# Mutating an antibody Fv against a DUF551 protein

The target is a DUF551 domain-containing protein from Alphaproteobacteria: MDRYPIATAPKDGLAIIVSHPDVGAFVMCWNPTATNHLFAPGQTGMWEAPDRSMTWKEGEDGPTEWSHLPA

The starting antibody Fv is: VH: QVQLVQSGAEVKKPGSSVKVSCKASGYTFKDLIISWVRQAPGQGLEYLGIIHHKRGFINYNEKFKGRVTITADKSTSTAYMELSSLRSEDTAVYYCARMTFPKSELLEKTDVWGQGTMVTVSS VL: DVVMTQSPLSLPVTLGQPASISCRSSQSVVNLDGNTLLYWFQQRPGQSPRRLIYKVSNRASGVPDRFSGSGSGTDFTLKISRVEAEDVGVYYCMQAVQFQLTFGQGTKLEIK

This is the structural model for those sequences.
Amino acid sequence: MDRYPIATAPKDGLAIIVSHPDVGAFVMCWNPTATNHLFAPGQTGMWEAPDRSMTWKEGEDGPTEWSHLPA
Amino acid sequence: QVQLVQSGAEVKKPGSSVKVSCKASGYTFKDLIISWVRQAPGQGLEYLGIIHHKRGFINYNEKFKGRVTITADKSTSTAYMELSSLRSEDTAVYYCARMTFPKSELLEKTDVWGQGTMVTVSS
Amino acid sequence: DVVMTQSPLSLPVTLGQPASISCRSSQSVVNLDGNTLLYWFQQRPGQSPRRLIYKVSNRASGVPDRFSGSGSGTDFTLKISRVEAEDVGVYYCMQAVQFQLTFGQGTKLEIK
Repeated sequence: MDRYPIATAPKDGLAIIVSHPDVGAFVMCWNPTATNHLFAPGQTGMWEAPDRSMTWKEGEDGPTEWSHLPA
Repeated sequence: QVQLVQSGAEVKKPGSSVKVSCKASGYTFKDLIISWVRQAPGQGLEYLGIIHHKRGFINYNEKFKGRVTITADKSTSTAYMELSSLRSEDTAVYYCARMTFPKSELLEKTDVWGQGTMVTVSS
Repeated sequence: DVVMTQSPLSLPVTLGQPASISCRSSQSVVNLDGNTLLYWFQQRPGQSPRRLIYKVSNRASGVPDRFSGSGSGTDFTLKISRVEAEDVGVYYCMQAVQFQLTFGQGTKLEIK
């Protein structure tokens, strides 16, 4: 499975796999209007599961890699 | 030794909110995943949500659809779970737990649970 | 949601005899990294739960060798080779795929 740096991840709403070795890998898409006042006060945009059950902030401590969904 | 100490029992009216605290001692929780699980009297375990504070990661059980809010204060090593719009069926013991995380197989060998917090919702 | 179904729900056992608890998932519990995220917990009377088994077959720290986990696909088993008095309690399987944790109904083990 090819893994890419998170900085190259598409932020167009495409569902992808995002990961961090300390947390695991999850299917998410970029939601440009999502907010999280706890982790990213005053900012919009973060990774979000398609069913909205899960959010993950972007940044130094966020996901580090991504890959395409399996075909 | 890591310990999770929870706040005391609460009696609440329907429609109100409750906020349960979970203080970690003997270990910093910067690398901890804190999950919340409840158990209604005589019933099984039900997941509420999980937070990884350092990684800015939150997950909620979809069943609770915005009624649950999980937060943390790293300066006090304390996690919180708030459940709003309480109903009688929310009567349960609420547990916090350090669950499986980090990539090392050795770190999956242990878990730590709080002592539980009884929340009673009655009119 | 992944539904976890345990069998039996009540398990009376004679001291020193084996016990076996089945857990079936409604769908795969293999995560995106290829790990099978199936766990077993024990809850003794009046206590908080504790982990017995992680990732199908690995014993947690301090768990006696008489506990073992096995299984593949959607069918999993917890076995106790020789039941002791301290084993009384409720046993839960759990899956953790995508951190959407779901538990089985629990199996109450009692000494008869």

Heavy-chain CDR-H2 lies against the target's hydrophobic V23, F26, F39, M54 and W56 and its acidic D22 and D61, while light-chain loops gather around target F26. Numbering is sequential along each chain. All structures and binding effects here are predicted by computation; none was measured. Each mutant is built on the working design, the best so far, and compared with it.

1. Heavy-chain R55 hydrogen-bonds to target H20 and salt-bridges D22 and D61, while heavy-chain F57 rests on target F26, M54 and W56. Does R55Y+F57W undermine this arrangement? Yes, predicted binding weakens. No reliable pose emerges, though losing the positive charge is a plausible cause.

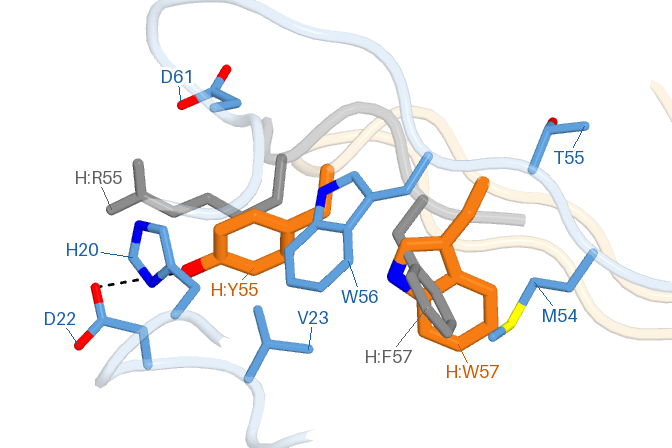
Heavy-chain R55Y+F57W, with old side chains gray, new ones orange, and target residues including H20, D22, W56 and D61 blue. The close-ups each come from a single predicted structure, whose polar contacts are dashed; the description keeps to bonds found in a majority of the models.

2. Heavy-chain H53 leans on target F39, and heavy-chain F101 grazes target D22. With H53F+F101M, does the antibody become less sticky? No, it is predicted to be stickier, and this becomes the working design. Both new residues only brush those partners, and heavy-chain K103 trades target P21 for V23, so the contacts leave the gain unexplained.

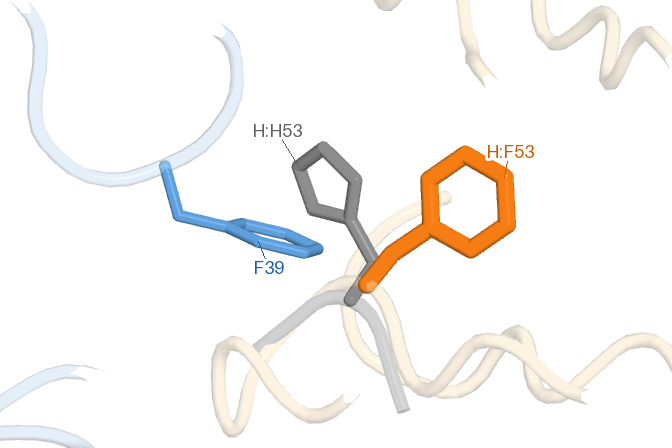
Heavy-chain H53F beside target F39.

3. Heavy-chain G56 skims target F39 and T55 through K57, and heavy-chain K103 lies along target D22 through G24. Is it true that G56W+K103Y binds more poorly? Yes, far more poorly in the prediction. There is no dependable pose, but tryptophan may be too large for glycine's space.

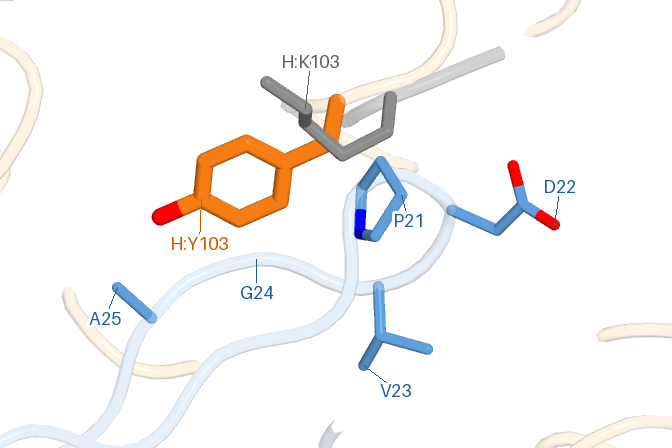
Heavy-chain K103Y near target P21 through A25.

4. Heavy-chain K54 just reaches target D61, and heavy-chain K103 still lines target D22 through G24. How does binding shift, if at all, with K54R+K103F? The predicted shift is downward. Both replacements keep the same partners, so the contacts offer no reason.

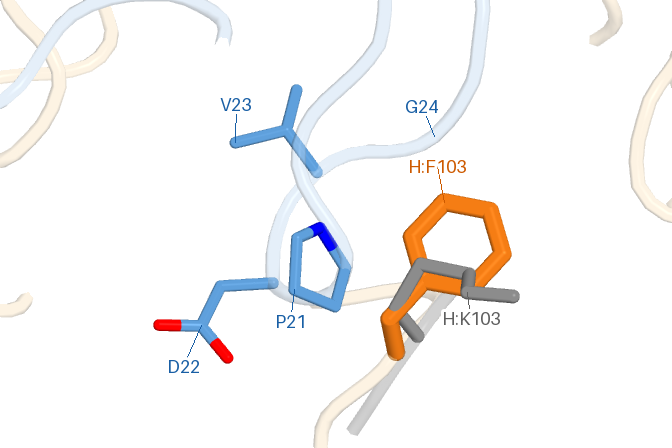
Heavy-chain K103F near target P21 through G24.

5. Heavy-chain G56 sits lightly by target F39 and T55 through K57, and heavy-chain F57 meets target M54 and W56. Does G56P+F57W damage binding? It does; predicted binding suffers badly. The complex cannot be placed with confidence; perhaps proline distorts the loop or tryptophan crowds it.

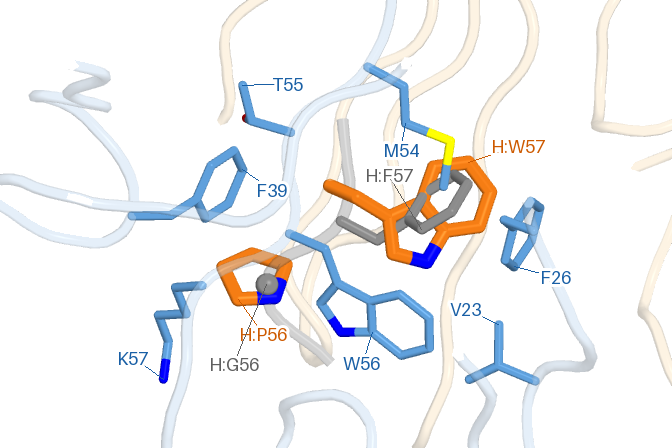
Heavy-chain G56P+F57W with target F26, F39, M54 and W56.

6. Near that same glycine, heavy-chain I58 contacts target F39 and pairs backbones with target T55. Does heavy-chain G56S+I58V undermine the working design? No, predicted binding improves greatly, and both mutations carry forward. The serine fits against target F39, K57 and D61 and hydrogen-bonds to D61, while the valine makes only light contacts. Heavy-chain H52 gains target V23, and heavy-chain R55 loses its bridge to target D61. The new hydroxyl may explain the gain, although it is not tested alone.

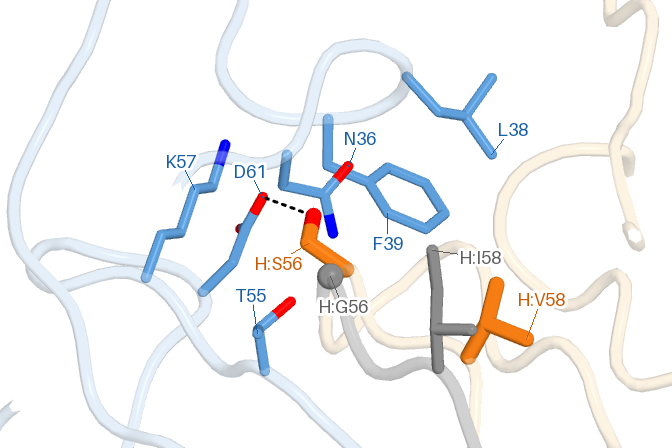
Heavy-chain G56S+I58V with target L38, F39, K57 and D61.

7. Heavy-chain F53 now presses on target F39, while light-chain Q98 contacts target F26 and hydrogen-bonds to the target's V27 backbone. Is the antibody less sticky with F53V+Q98W? Yes, much less, as modelled. The valine hardly reaches target F39, and the tryptophan rests on target V27 without the hydrogen bond. Contacts with target D22 and D61 also thin out, and any of these losses could matter.

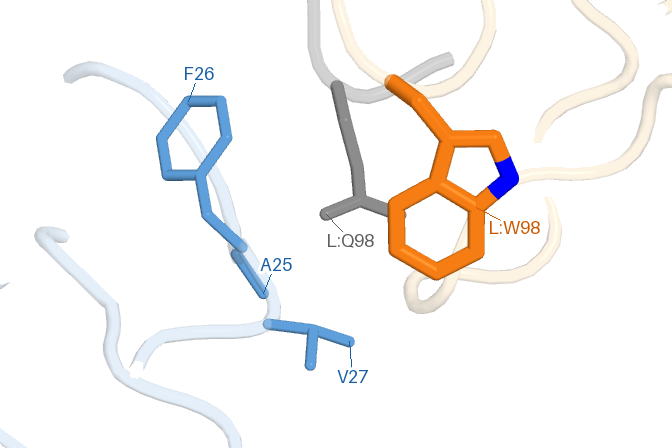
Light-chain Q98W beside target A25, F26 and V27.

8. Heavy-chain K54 brushes target D22 and D61, and heavy-chain K103 lies on target D22 and V23. Should we expect K54N+K103L to bind more poorly? Yes, computed binding falls steeply, with no trustworthy pose. Removing two positive charges beside acidic residues probably costs attraction.

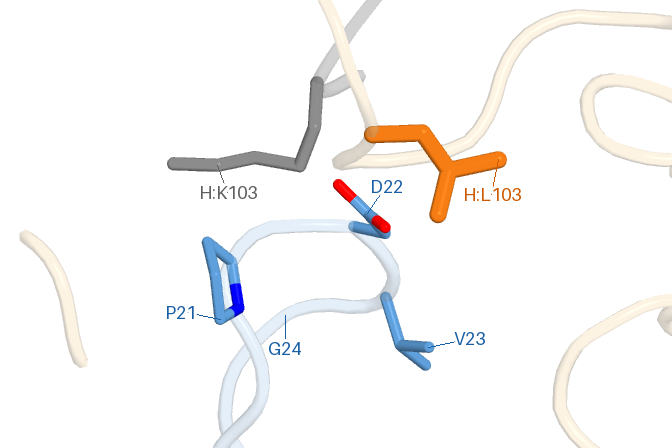
Heavy-chain K103L near target P21 through G24.

9. Heavy-chain S56 hydrogen-bonds to target D61, and light-chain F99 covers target V23 and F26. Which way, if any, does S56D+F99A move binding? Far downward, in the prediction. The pose is uncertain, but aspartate may repel target D61, and alanine gives up a broad hydrophobic surface.

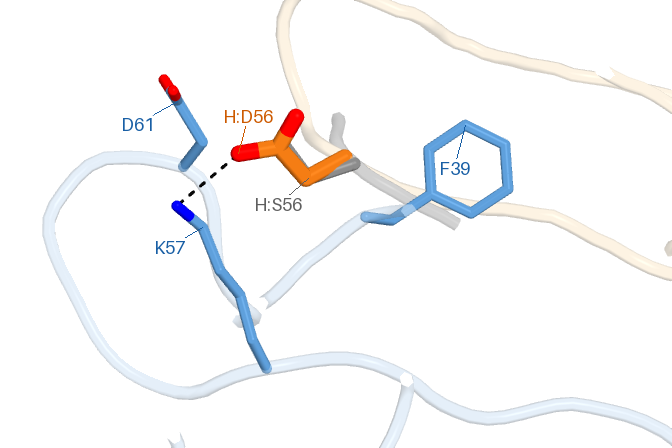
Heavy-chain S56D with target F39, K57 and D61.

10. Heavy-chain F53 contacts target F39, and heavy-chain F57 contacts target V23, M54 and W56. Does F53P+F57M harm binding? It does; modelled binding declines. Methionine keeps those partners and adds target F26, but proline only grazes target F39. Losing the aromatic rings may outweigh this and the contacts gained elsewhere with target L38 and S53.

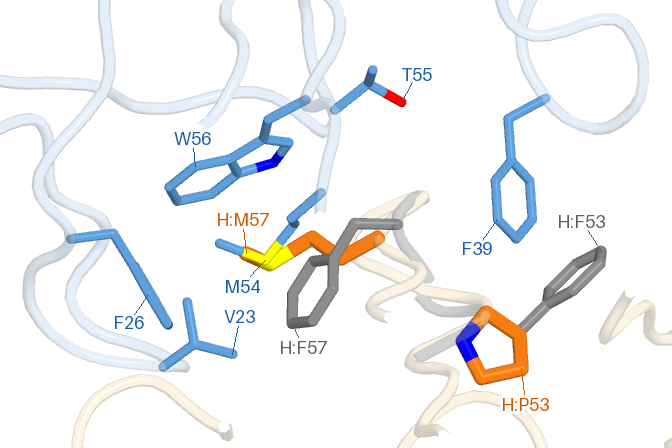
Heavy-chain F53P+F57M with target V23, F26, F39, M54 and W56.

11. Heavy-chain I51 contacts target F39, and heavy-chain V58 skims target L38, F39 and S53 through T55. Heavy-chain N59 meets target M54, while heavy-chain P102 has no steady partner. Does I51V+V58I+N59T+P102H undercut the interface? No, predicted binding improves, making this the working design. Positions 51 and 59 keep their partners, the restored isoleucine settles on target L38 and F39, and histidine reaches target V23 as heavy-chain K103 leaves it. Heavy-chain K30 also salt-bridges target D61. Fuller packing may help, but no single mutation can take the credit.

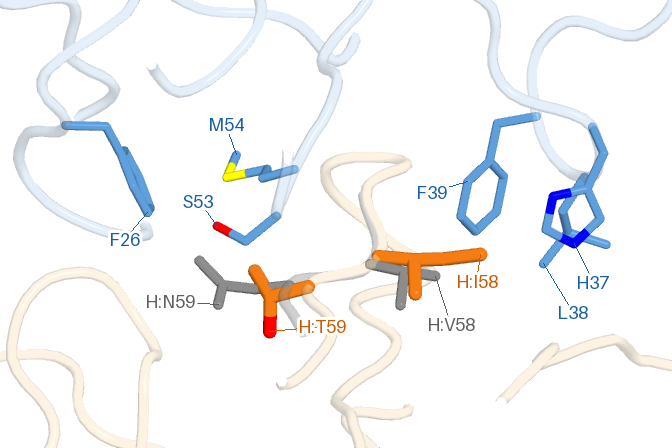
Heavy-chain V58I+N59T with target L38, F39 and M54.

12. Heavy-chain S56 touches target F39 and hydrogen-bonds to D61, and heavy-chain T59 meets target M54. Does reverting them with S56G+T59N make the antibody less sticky? Yes, according to the prediction. Asparagine keeps target M54, but glycine loses the hydrogen bond, which again suggests a useful role for the hydroxyl.

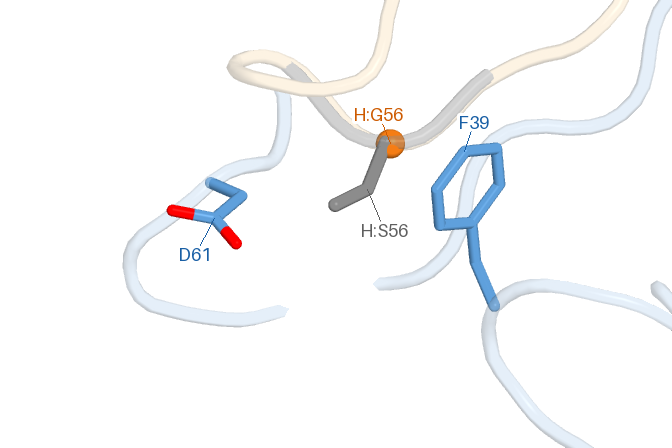
Heavy-chain S56G with target F39 and D61.

13. Heavy-chain F53 rests on target F39, and light-chain D33 grazes target G24. Is F53D+D33N a poorer binder? Yes, it is predicted to be far poorer. Asparagine stays peripheral, while aspartate scarcely meets target F39, and the bridge from heavy-chain K30 to target D61 disappears. A charged group likely suits this hydrophobic spot badly.

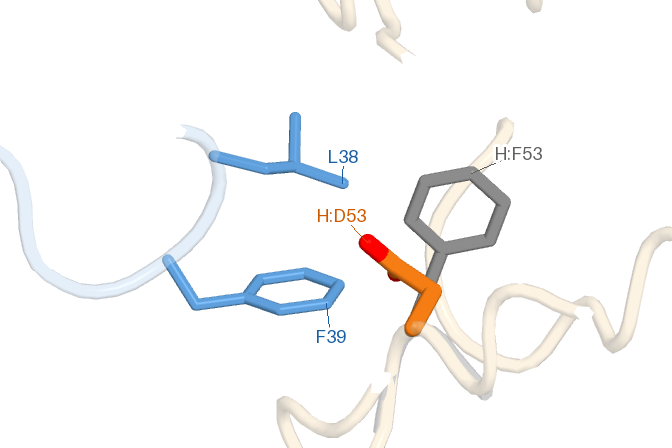
Heavy-chain F53D beside target L38 and F39.

14. Heavy-chain K54, R55 and S56 face target H20, D22 and D61, and light-chain N31 brushes target A25. How does binding respond to K54T+R55A+S56T+N31P? It is predicted to drop sharply. Alanine keeps the backbone bond to target W56 and threonine 56 contacts target F39 and K57, while proline has no steady partner. Losing this loop's side-chain bonds to target H20, D22 and D61 is the likely cost.

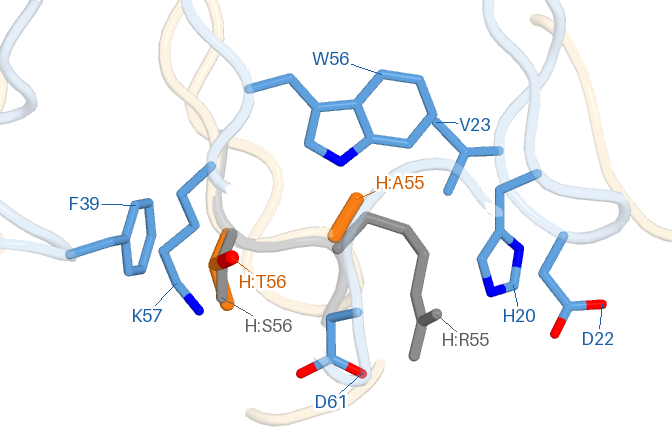
Heavy-chain R55A+S56T with target H20, D22, F39 and D61.

15. Heavy-chain V51 contacts target F39, and heavy-chain R55 bonds to target H20 and D22. Does V51I+R55H hurt binding? It does; computed binding weakens. Isoleucine keeps target F39. Histidine touches target H20 and V23 and hydrogen-bonds to the target's D61 backbone, but this apparently cannot replace arginine's salt bridge. Heavy-chain K30 loses its bridge too.

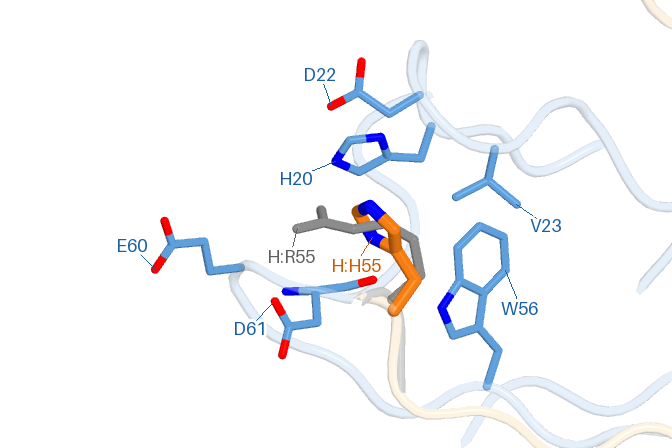
Heavy-chain R55H with target H20, D22, V23 and D61.

16. Heavy-chain K54 and R55 face the target's acidic pair, heavy-chain F57 covers target V23, F26, M54 and W56, and heavy-chain H102 meets target V23. Does K54R+R55L+F57Y+H102W undermine them? Yes, severely, as modelled. The pose shifts: the new arginine takes target H20 and D61, leucine occupies phenylalanine's patch, tyrosine moves to target S53 and M54, and tryptophan makes only glancing contact. The trade seems costly, since both the bridge to target D22 and the hydrogen bond from heavy-chain S56 vanish.

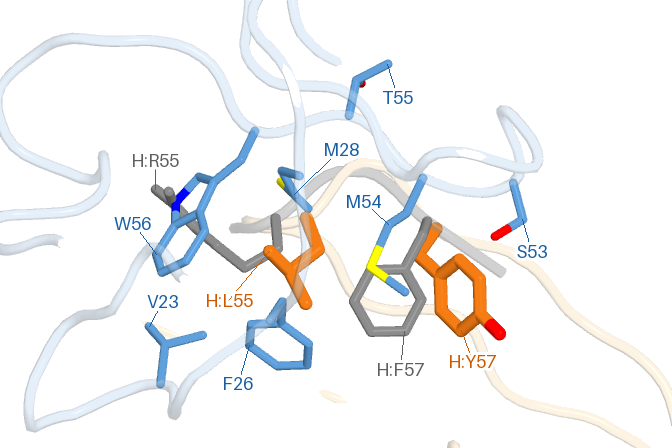
Heavy-chain R55L+F57Y with target V23, F26, S53, M54 and W56, the old binder laid onto the new pose.

17. Heavy-chain V51 and F53 contact target F39, heavy-chain R55 bonds to target H20 and D22, and light-chain Q100 hydrogen-bonds to target S53. Is it true that V51L+F53R+R55W+Q100G binds more weakly? Yes, the predicted loss is large. No credible pose remains, perhaps because several anchors change at once.

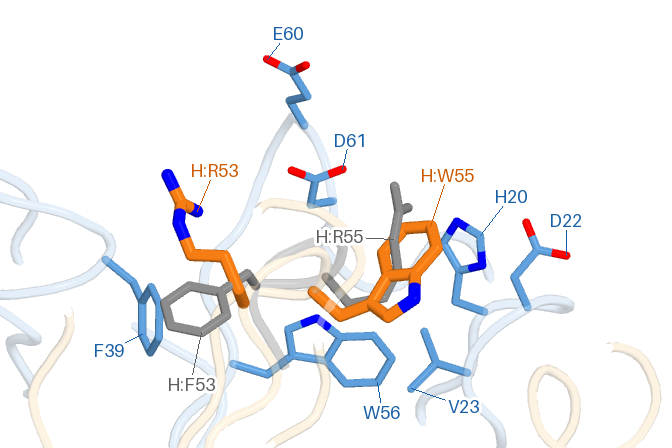
Heavy-chain F53R+R55W with target H20, D22, F39 and D61.

The best design overall is mutant 11, carrying heavy-chain I51V+H53F+G56S+N59T+F101M+P102H relative to the start. It is predicted to bind far better, with a confidently modelled interface: VH: QVQLVQSGAEVKKPGSSVKVSCKASGYTFKDLIISWVRQAPGQGLEYLGIVHFKRSFITYNEKFKGRVTITADKSTSTAYMELSSLRSEDTAVYYCARMTMHKSELLEKTDVWGQGTMVTVSS VL: DVVMTQSPLSLPVTLGQPASISCRSSQSVVNLDGNTLLYWFQQRPGQSPRRLIYKVSNRASGVPDRFSGSGSGTDFTLKISRVEAEDVGVYYCMQAVQFQLTFGQGTKLEIK

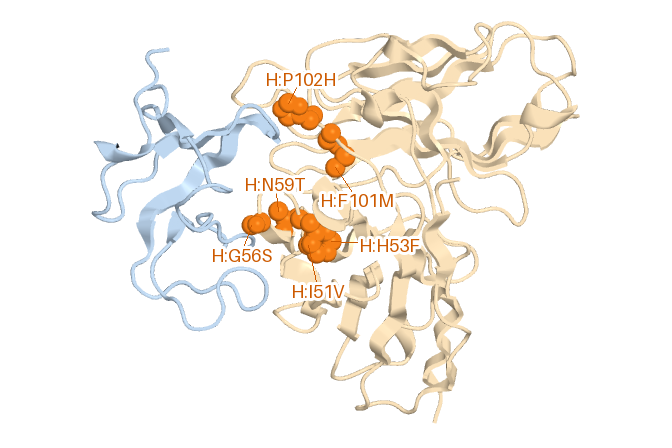
The final complex, with the target pale blue, the binder pale orange and side chains that differ from the start as orange spheres.

What does this target want? Mutations always come in groups here, so each preference is an inference. At target H20, D22 and D61, the predictions favor heavy-chain arginine at 55, a small hydrogen-bond donor, serine, at 56, and lysines nearby. Around target F39 they favor hydrophobic heavy-chain residues at 51 and 58, with phenylalanine at 53. Heavy-chain F57 and light-chain F99 cover target V23 and F26, while light-chain Q98 and Q100 add hydrogen bonds. The predictions disfavor mutants that replace heavy-chain R55, F57, K54 or K103, put bulk, proline or negative charge at heavy-chain 56, or make heavy-chain 53 small or charged.